The target is a DapH/DapD/GlmU-related protein from Bacteroidaceae, and the sequence may be one domain of it: MDRRDCKKADRQHRNSAPVMIGDDCFIGAGTIILKGVTIGCRTIVGTDSVITKSLPADCIAGGNPCKVIKIRRPLNGC
The binder is a 77-residue minibinder, and this is the starting design: SLYVFYPKNFDYDRAFVRQISKVFVFLAEGKYKGEEKIRYKLMVRTKDGKKIEKDLPADISREEALKEAEKLLKELQ

The site on the target is built from two strands, Val19 to Ile21 and Gly30 to Leu34, plus the loops around them: His13, Asn15 to Pro18, Gly22 to Ala29, and Lys35. It is mostly greasy, with exposed backbone and a positive charge at Lys35. In the starting model, binder strand 1 ran beside target Val19 to Ile21, and binder strand 2 (residues 11 to 19) ran beside Gly30 to Lys35. The structures are predicted, and every verdict on binding is a computed one, taken from how a structure prediction model rated the interface; nothing here was measured.

The first step combined p.Leu2Tyr, p.Arg14Leu and p.Gln19Tyr. Leu2 sat against target Met20, Arg14 lay along Ile32 and Leu34, and the Gln19 side chain hydrogen-bonded to the backbone of Cys25 and Ile27. The trio was expected to reduce affinity severely, so the starting design remained the incumbent. Tyr2 reached more of the target (Met20, Ile21, Gly22, Thr38), but Leu14 kept only Ile32, and Tyr19 swapped its hydrogen bonds for contact with Cys25 and Phe26. Losing those polar contacts may have mattered, though the three edits can't be separated.

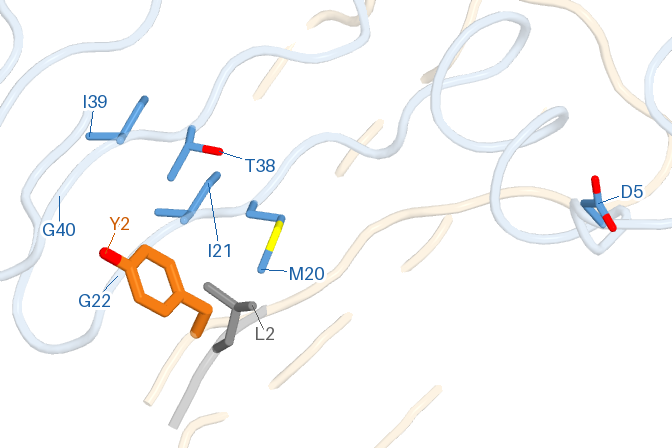
Close-up of p.Leu2Tyr, with the old side chain in gray, the new one in orange and target residues including Met20, Ile21 and Thr38 in blue. Only one of the repeated predictions is pictured each time, with dashes for its possible hydrogen bonds; the description keeps to bonds found in a majority of the models.

Next came p.Tyr3Asn, p.Asp11Gln and p.Asp13Tyr. Tyr3 paired backbone to backbone with target Ile21 and touched its side chain; Asp11 formed a salt bridge with Lys35 and touched Asn15; Asp13 paired with the Lys35 backbone. This set underperformed the incumbent in silico by a wide margin and was dropped. Asn3 kept its pairing and added a side-chain hydrogen bond to the Ile21 backbone. Gln11 kept only a backbone hydrogen bond to Lys35, while Tyr13 leaned on Lys35 and bonded to the Ala17 backbone. A plausible reason is that two negative charges near a lysine were removed at once.

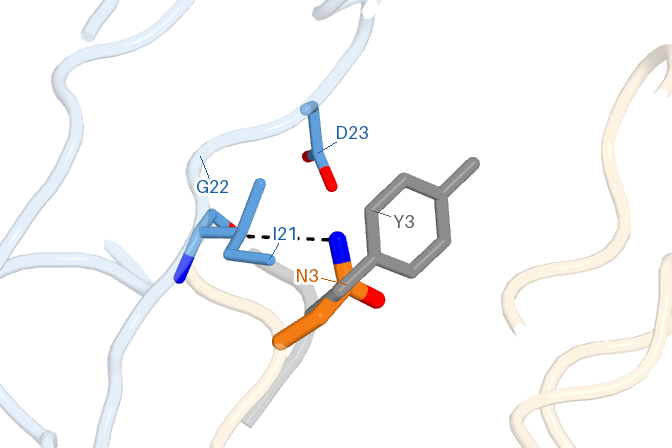
Close-up of p.Tyr3Asn with target residues Ile21, Gly22 and Asp23.

The third step joined p.Tyr6Arg, p.Asp11Met and p.Phe16Arg. Tyr6 hydrogen-bonded to target Ser16 and covered Ala17 and Pro18, Asp11 held its salt bridge with Lys35, and Phe16 rested on Ile32. Computed binding went down sharply, and the incumbent stood. The model gave no pose reliable enough to read new contacts from. The edits put two positive charges in and took a negative one out on a binder facing Lys35, which may have hurt, but no single edit can be blamed.

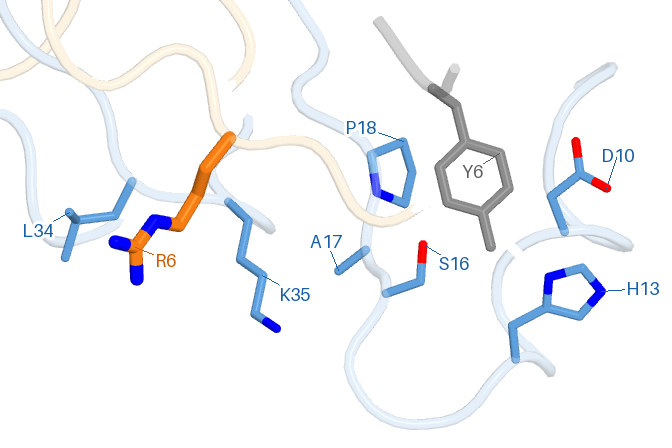
Close-up of p.Tyr6Arg, the variant laid onto the earlier design's pose, with target residues including Ser16, Ala17, Pro18 and Lys35.

Then p.Tyr6Ile was tried alone, at the same loop residue with the same contacts to target Ser16, Ala17 and Pro18. It was expected to hurt binding badly, and Tyr6 stayed. Ile6 touched only Pro18, and contacts by binder Tyr3 and Phe26 elsewhere also dropped out. Isoleucine can't make the side-chain hydrogen bond to Ser16 and has no aromatic ring, which probably explains much of the loss.

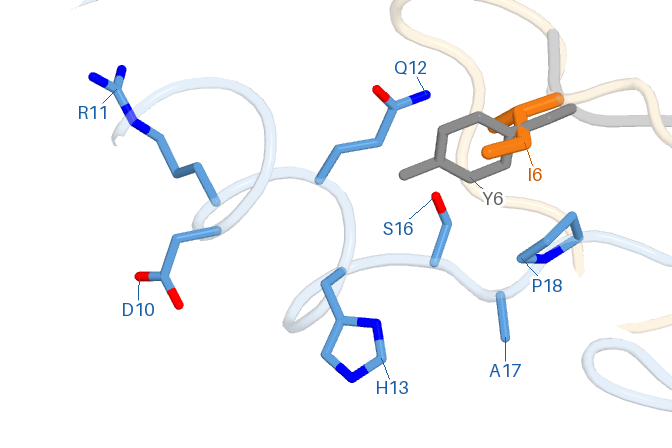
Close-up of p.Tyr6Ile with target residues including Ser16, Ala17 and Pro18.

The following step was p.Ala15Gln, in the middle of strand 2, where Ala15 paired backbone to backbone with target Ile33. Predicted affinity fell a long way, and alanine was kept. No trustworthy pose came back, so the new contacts are unknown. My inference is that a long polar side chain is a poor match for the greasy surface of Val19 and Ile33.

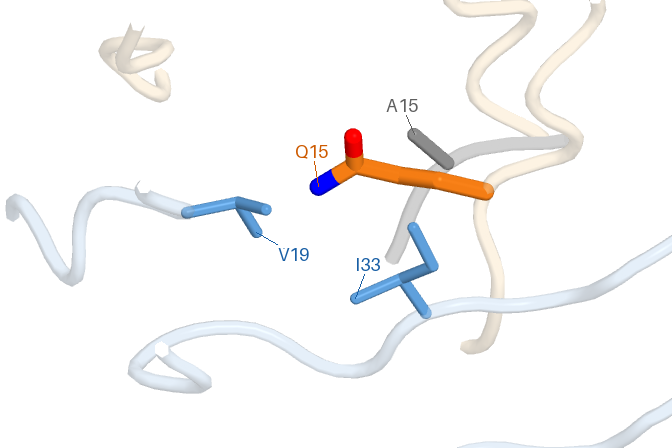
Close-up of p.Ala15Gln with target residues Val19 and Ile33.

Another triple followed: p.Tyr12Phe, p.Gln19Asn and p.Phe24Met. The Tyr12 side chain hydrogen-bonded to the Val19 backbone and lay on Val19 and Lys35, Gln19 bonded to the backbone of Cys25 and Ile27, and Phe24 covered Ile21 and Ile27. The combination was computed to bind far worse, leaving the incumbent in place. Again the pose was too uncertain to interpret. Asparagine is shorter than glutamine and may not reach the same backbone, but the grouping hides which edit did the damage.

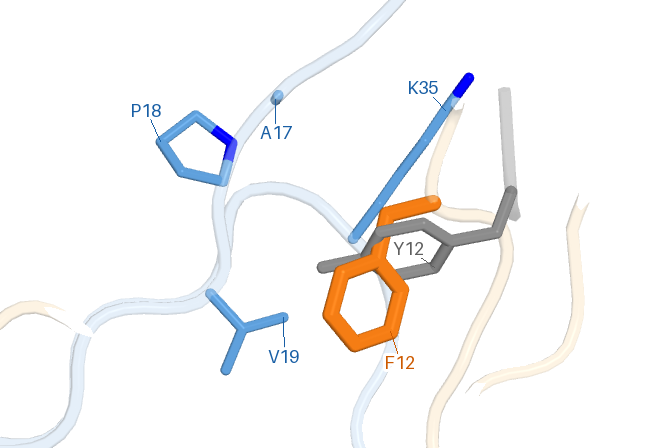
Close-up of p.Tyr12Phe, from the step with p.Gln19Asn and p.Phe24Met, with target residues Ala17, Pro18, Val19 and Lys35.

Position 15 came up again with p.Ala15Val, starting from the same backbone pairing with target Ile33. This time the edit outperformed the incumbent in silico and was carried forward. Val15 kept the pairing and added side-chain contact with Val19 and Ile33, although binder Tyr6, Phe24 and Phe26 each lost a contact. A compact greasy side chain probably suits this greasy patch.

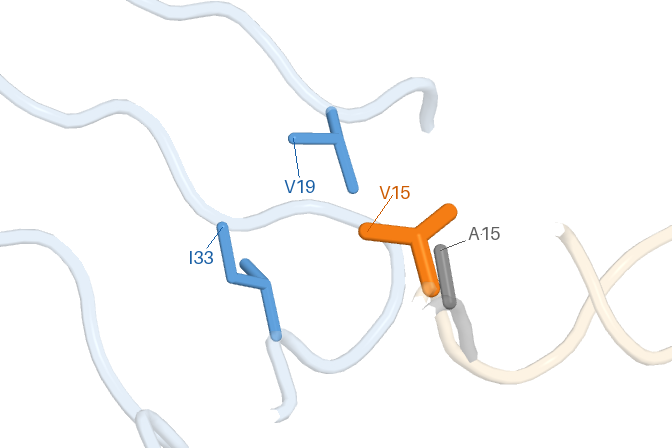
Close-up of p.Ala15Val with target residues Val19 and Ile33.

On that background, p.Tyr12Phe returned with p.Arg18Phe and p.Ser21Gly. Tyr12 had its side-chain hydrogen bond to the Val19 backbone, Arg18 only grazed target Gly30, and Ser21 had no lasting contact. The set was expected to enhance affinity, and all three edits joined the incumbent. Phe12 touched Pro18, Val19 and Lys35, Phe18 still only grazed Gly30, and Gly21 touched nothing. The contact between Val15 and Val19 was lost, as was a salt bridge from Asp13 to Lys35. More aromatic surface may have helped, but the credit can't be divided.

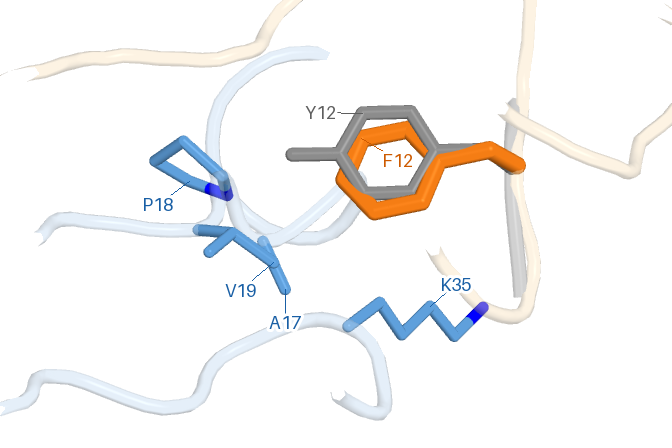
Close-up of p.Tyr12Phe, from the step with p.Arg18Phe and p.Ser21Gly, with target residues Ala17, Pro18, Val19 and Lys35.

The next edit was p.Phe16Tyr, on a strand 2 residue lying against target Ile32. Computed binding was essentially unchanged, so phenylalanine stayed. Tyr16 made the same contact, and the added hydroxyl seemed to bring neither gain nor cost.

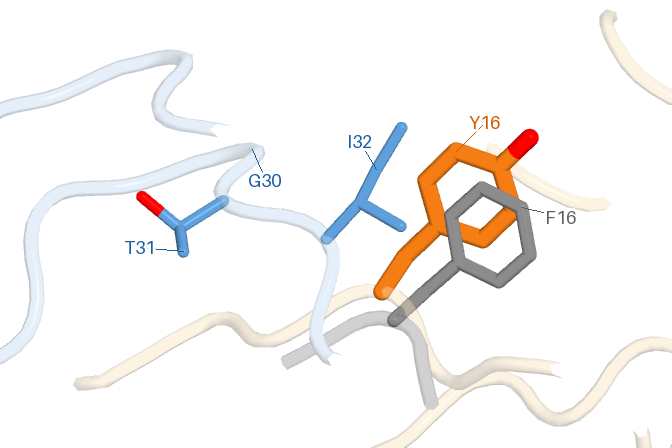
Close-up of p.Phe16Tyr with target residues Gly30, Thr31 and Ile32.

After that came p.Asp11Val, p.Arg14Ile and p.Phe24Tyr. Asp11 was now only near target Ser16, Arg14 lay on Ile32 and Leu34, and Phe24 was close to Ile21, Cys25 and Ile27. The model scored this trio far below the incumbent, which did not change. Val11 touched Lys35 and Tyr24 touched Ile27. Ile14 took over the backbone pairing with Ile33 that had belonged to Val15, and Asp13 lost its pairing with Lys35. That disturbed strand pairing is a likely cause, whichever edit set it off.

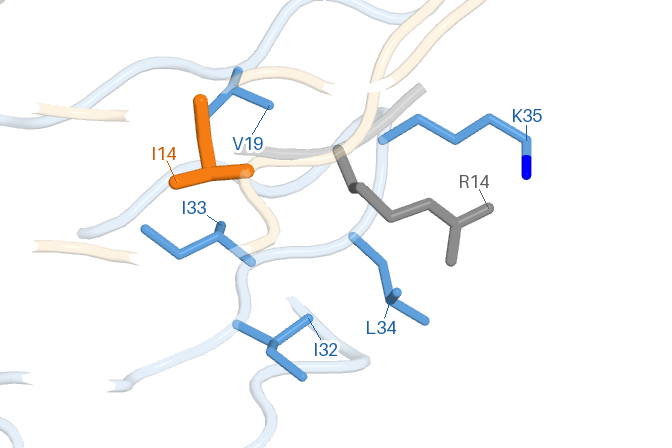
Close-up of p.Arg14Ile, from the step with p.Asp11Val and p.Phe24Tyr, with target residues including Ile32, Ile33 and Leu34.

A single loop edit, p.Phe5Glu, was next. Phe5 had touched target Val19 and Ile21 in the starting model, but by now it was merely close to Pro18. The edit was expected to help, and Glu5 entered the incumbent. It sat more firmly against Pro18 and gained no other listed contact. That is too small a change to explain the improvement.

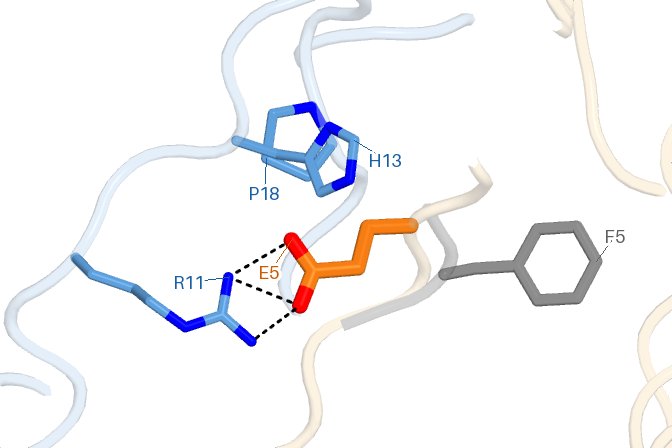
Close-up of p.Phe5Glu, the old binder laid onto the new pose, with target residues Arg11, His13 and Pro18.

Attention moved to strand 1 with p.Tyr3His, where Tyr3 lay against target Met20. Computed affinity held level, and tyrosine was retained. His3 also touched Met20; Ser1 let go of Met20 while Asp11 picked up Asn15. Both side chains are aromatic rings, which may be why they were interchangeable.

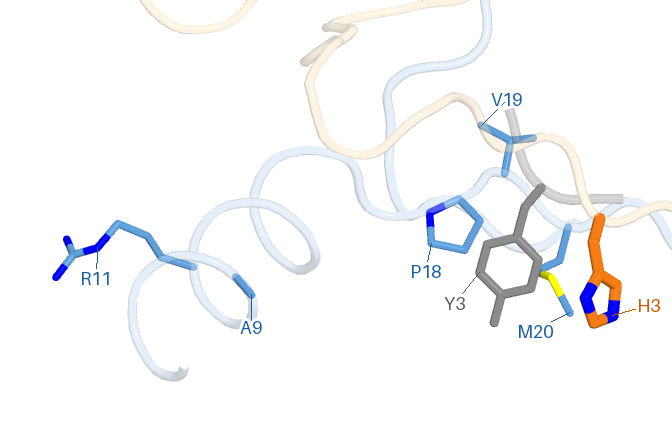
Close-up of p.Tyr3His with target residues including Pro18, Val19 and Met20.

The same p.Tyr3His was then combined with p.Asn9Gly and p.Glu36Thr, two loop edits at residues without lasting target contact. The outcome was again a tie, and the incumbent stood. His3 kept Met20, and Gly9 and Thr36 touched nothing, in keeping with little effect.

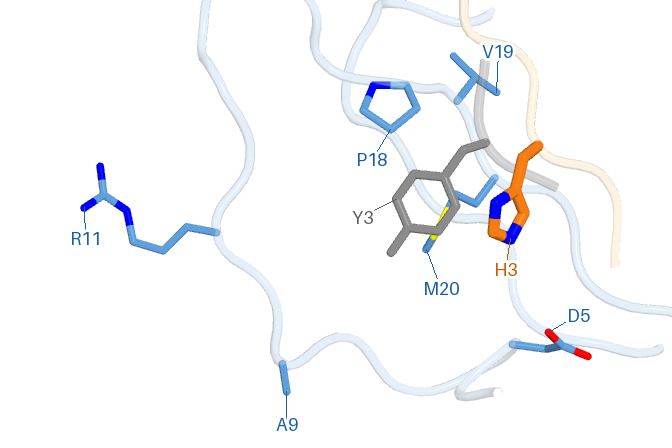
Close-up of p.Tyr3His, from the step with p.Asn9Gly and p.Glu36Thr, with target residues including Pro18, Val19 and Met20.

Position 6 was revisited with p.Tyr6Phe. In this incumbent Tyr6 no longer had a steady target contact, so its earlier hydrogen bond to Ser16 was already gone. Predicted binding didn't move, and Tyr6 remained. Phe6 came only loosely near target Arg14 and Asn15. With no hydrogen bond left to lose, removing the hydroxyl probably cost little.

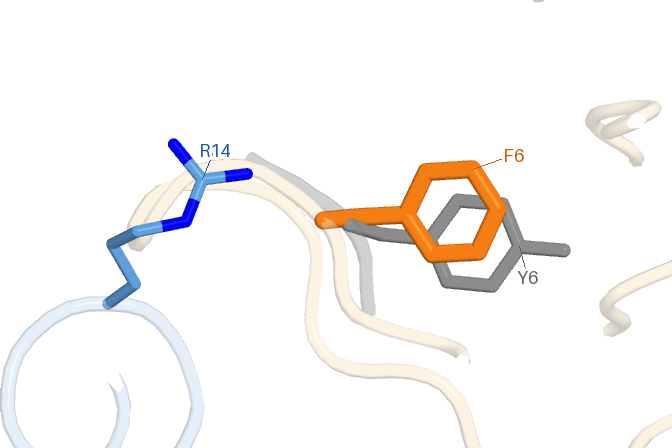
Close-up of p.Tyr6Phe with target residue Arg14.

The step after that was p.Leu2Gln. Leu2 paired backbone to backbone with target Ile21. The edit was expected to reduce affinity, a clear loss though not among the largest, and was rejected. Gln2 kept the pairing, but Ser1 shifted from Met20 to Gly22, and Phe12 and Phe18 lost their contacts with Pro18 and Gly30. A polar side chain probably fits this greasy edge less well.

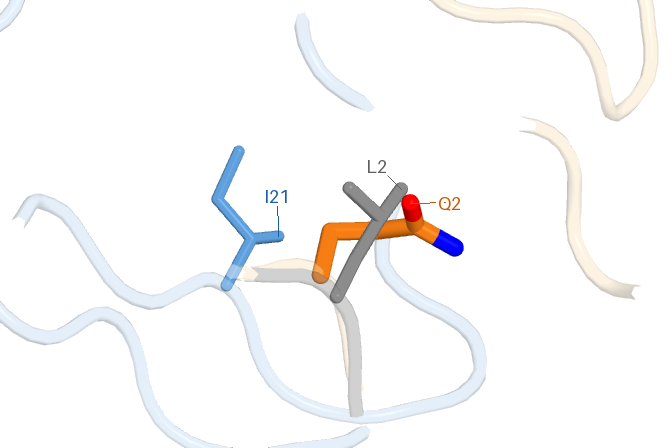
Close-up of p.Leu2Gln with target residue Ile21.

Then p.Glu36Thr was tested by itself, at a loop residue with no steady target contact. It neither gained nor lost in the computation, and Glu36 stayed. Thr36 made no contact either, so a flat result is unsurprising.

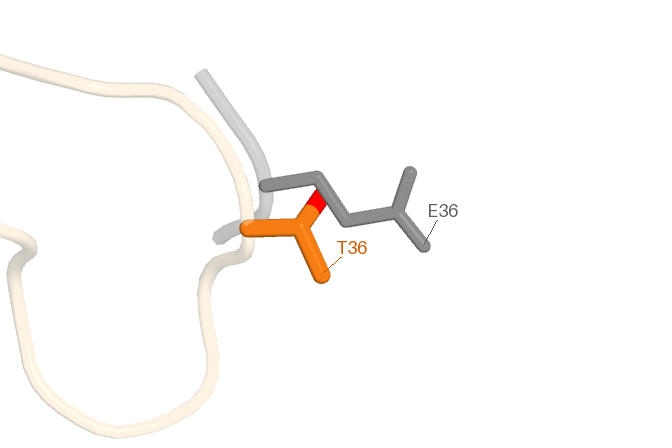
Close-up of p.Glu36Thr, with no target residue close enough to be drawn.

A harsher edit at position 16, p.Phe16Ala, removed the ring lying on target Ile32. Even so, it matched the incumbent in silico, and Phe16 was kept. Ala16 was only near Thr31 and Ile32, and Gln19 lost its contact with Phe26. The ring on Ile32 apparently contributes little to the prediction.

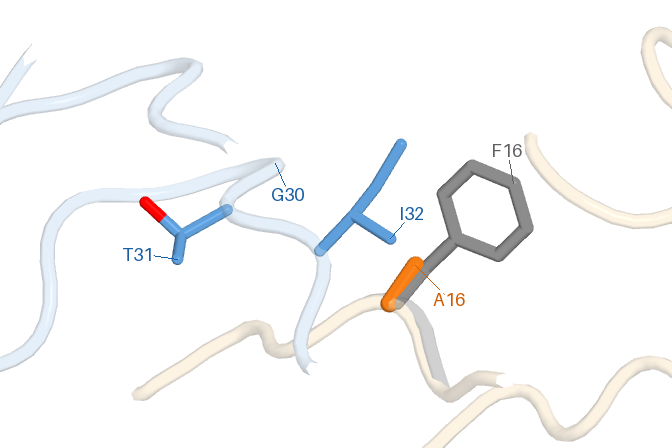
Close-up of p.Phe16Ala with target residues Gly30, Thr31 and Ile32.

Another group was p.Val4Lys, p.Lys8Leu and p.Arg14Trp. Val4 paired with target Val19 and touched its side chain, Lys8 was loosely near His13 and Asn15, and Arg14 lay on Ile32 and Leu34. Computed binding dropped heavily, and none of the three was kept. Trp14 held Ile32 and Leu34, but Lys4 was merely near Pro18 and Val19, Leu8 touched nothing, and Leu2 lost its pairing with Ile21. A charged lysine replacing a greasy valine beside Val19 is one plausible culprit, not an isolated one.

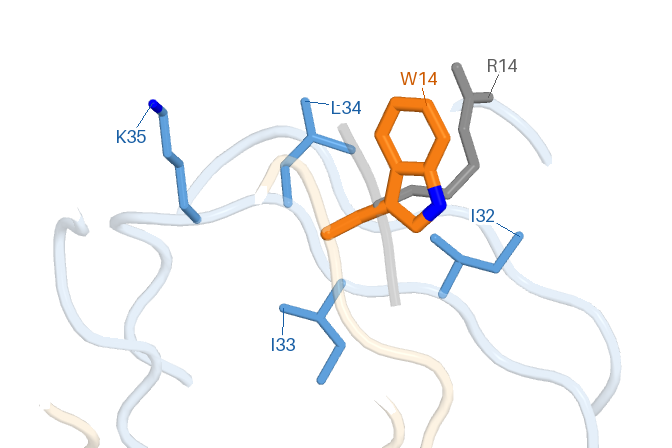
Close-up of p.Arg14Trp, from the step with p.Val4Lys and p.Lys8Leu, with target residues Ile32, Ile33, Leu34 and Lys35.

The last step was p.Phe18Leu, at the strand 2 residue resting on target Gly30. It underperformed the incumbent, plainly but not drastically, so Phe18 stayed. Leu18 made no steady contact, and neighboring Val17 lost its backbone pairing with Gly30. The flat aromatic ring probably covers the glycine better than leucine does.

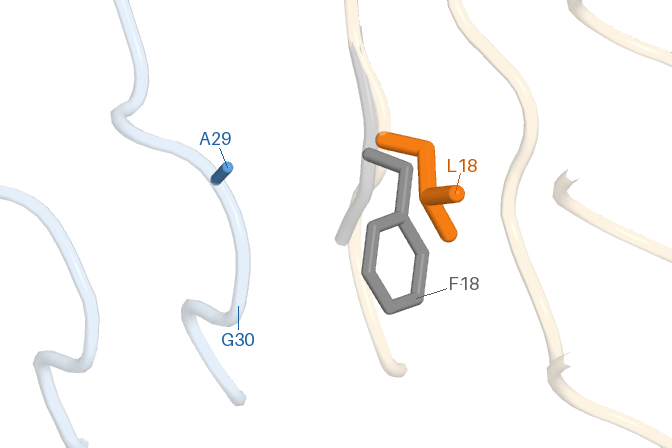
Close-up of p.Phe18Leu with target residues Ala29 and Gly30.

The overall best is therefore the design that gained p.Phe5Glu, carrying p.Phe5Glu, p.Tyr12Phe, p.Ala15Val, p.Arg18Phe and p.Ser21Gly. It is predicted to bind far better than the start, with a confidently modelled interface: SLYVEYPKNFDFDRVFVFQIGKVFVFLAEGKYKGEEKIRYKLMVRTKDGKKIEKDLPADISREEALKEAEKLLKELQ

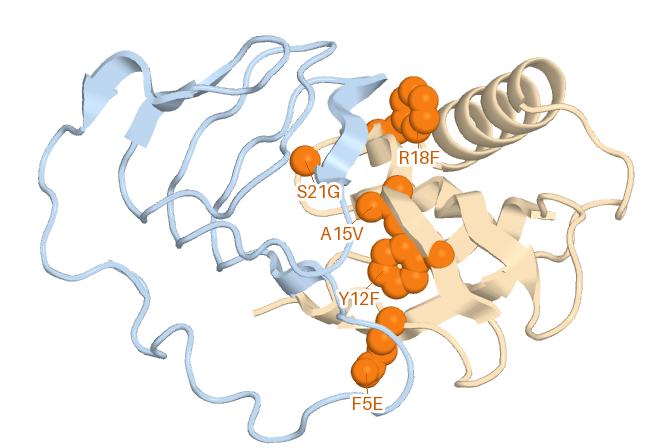
The whole final complex, target in pale blue and binder in pale orange, with the side chains that differ from the start shown as orange spheres.

What this target wants, as far as the predictions go, is a binder whose two strands pair with its own and bring the right side chains along. Strand 2 carries most of the interface. Position 15, facing Ile33, favors a compact greasy residue: valine beat alanine, and glutamine was far worse. Position 18 favors phenylalanine over leucine against Gly30. Phenylalanine at 12 works beside Pro18, Val19 and Lys35, though it was only tested in company.

On strand 1, position 2 favors leucine over glutamine, and Val4 is best left greasy next to Val19, with the doubt that its one replacement came in a group. Glutamate at 5 is favored for reasons the contacts don't show.

Some residues look worth keeping, although they were only changed in groups that did badly: Asp11 and Asp13 near Lys35, Arg14 along Ile32 and Leu34, Gln19 bonding to the backbone of Cys25 and Ile27, and Phe24 near Ile27.

Other positions are forgiving. Tyrosine or alanine at 16 and histidine at 3 changed nothing in the final background, nor did threonine at 36. Position 6 depends on context: isoleucine was costly while Tyr6 held Ser16, but phenylalanine was neutral once that contact had gone. The things to avoid are long polar side chains against the greasy strands, edits that disturb the strand pairing and, more tentatively, loss of negative charge near Lys35.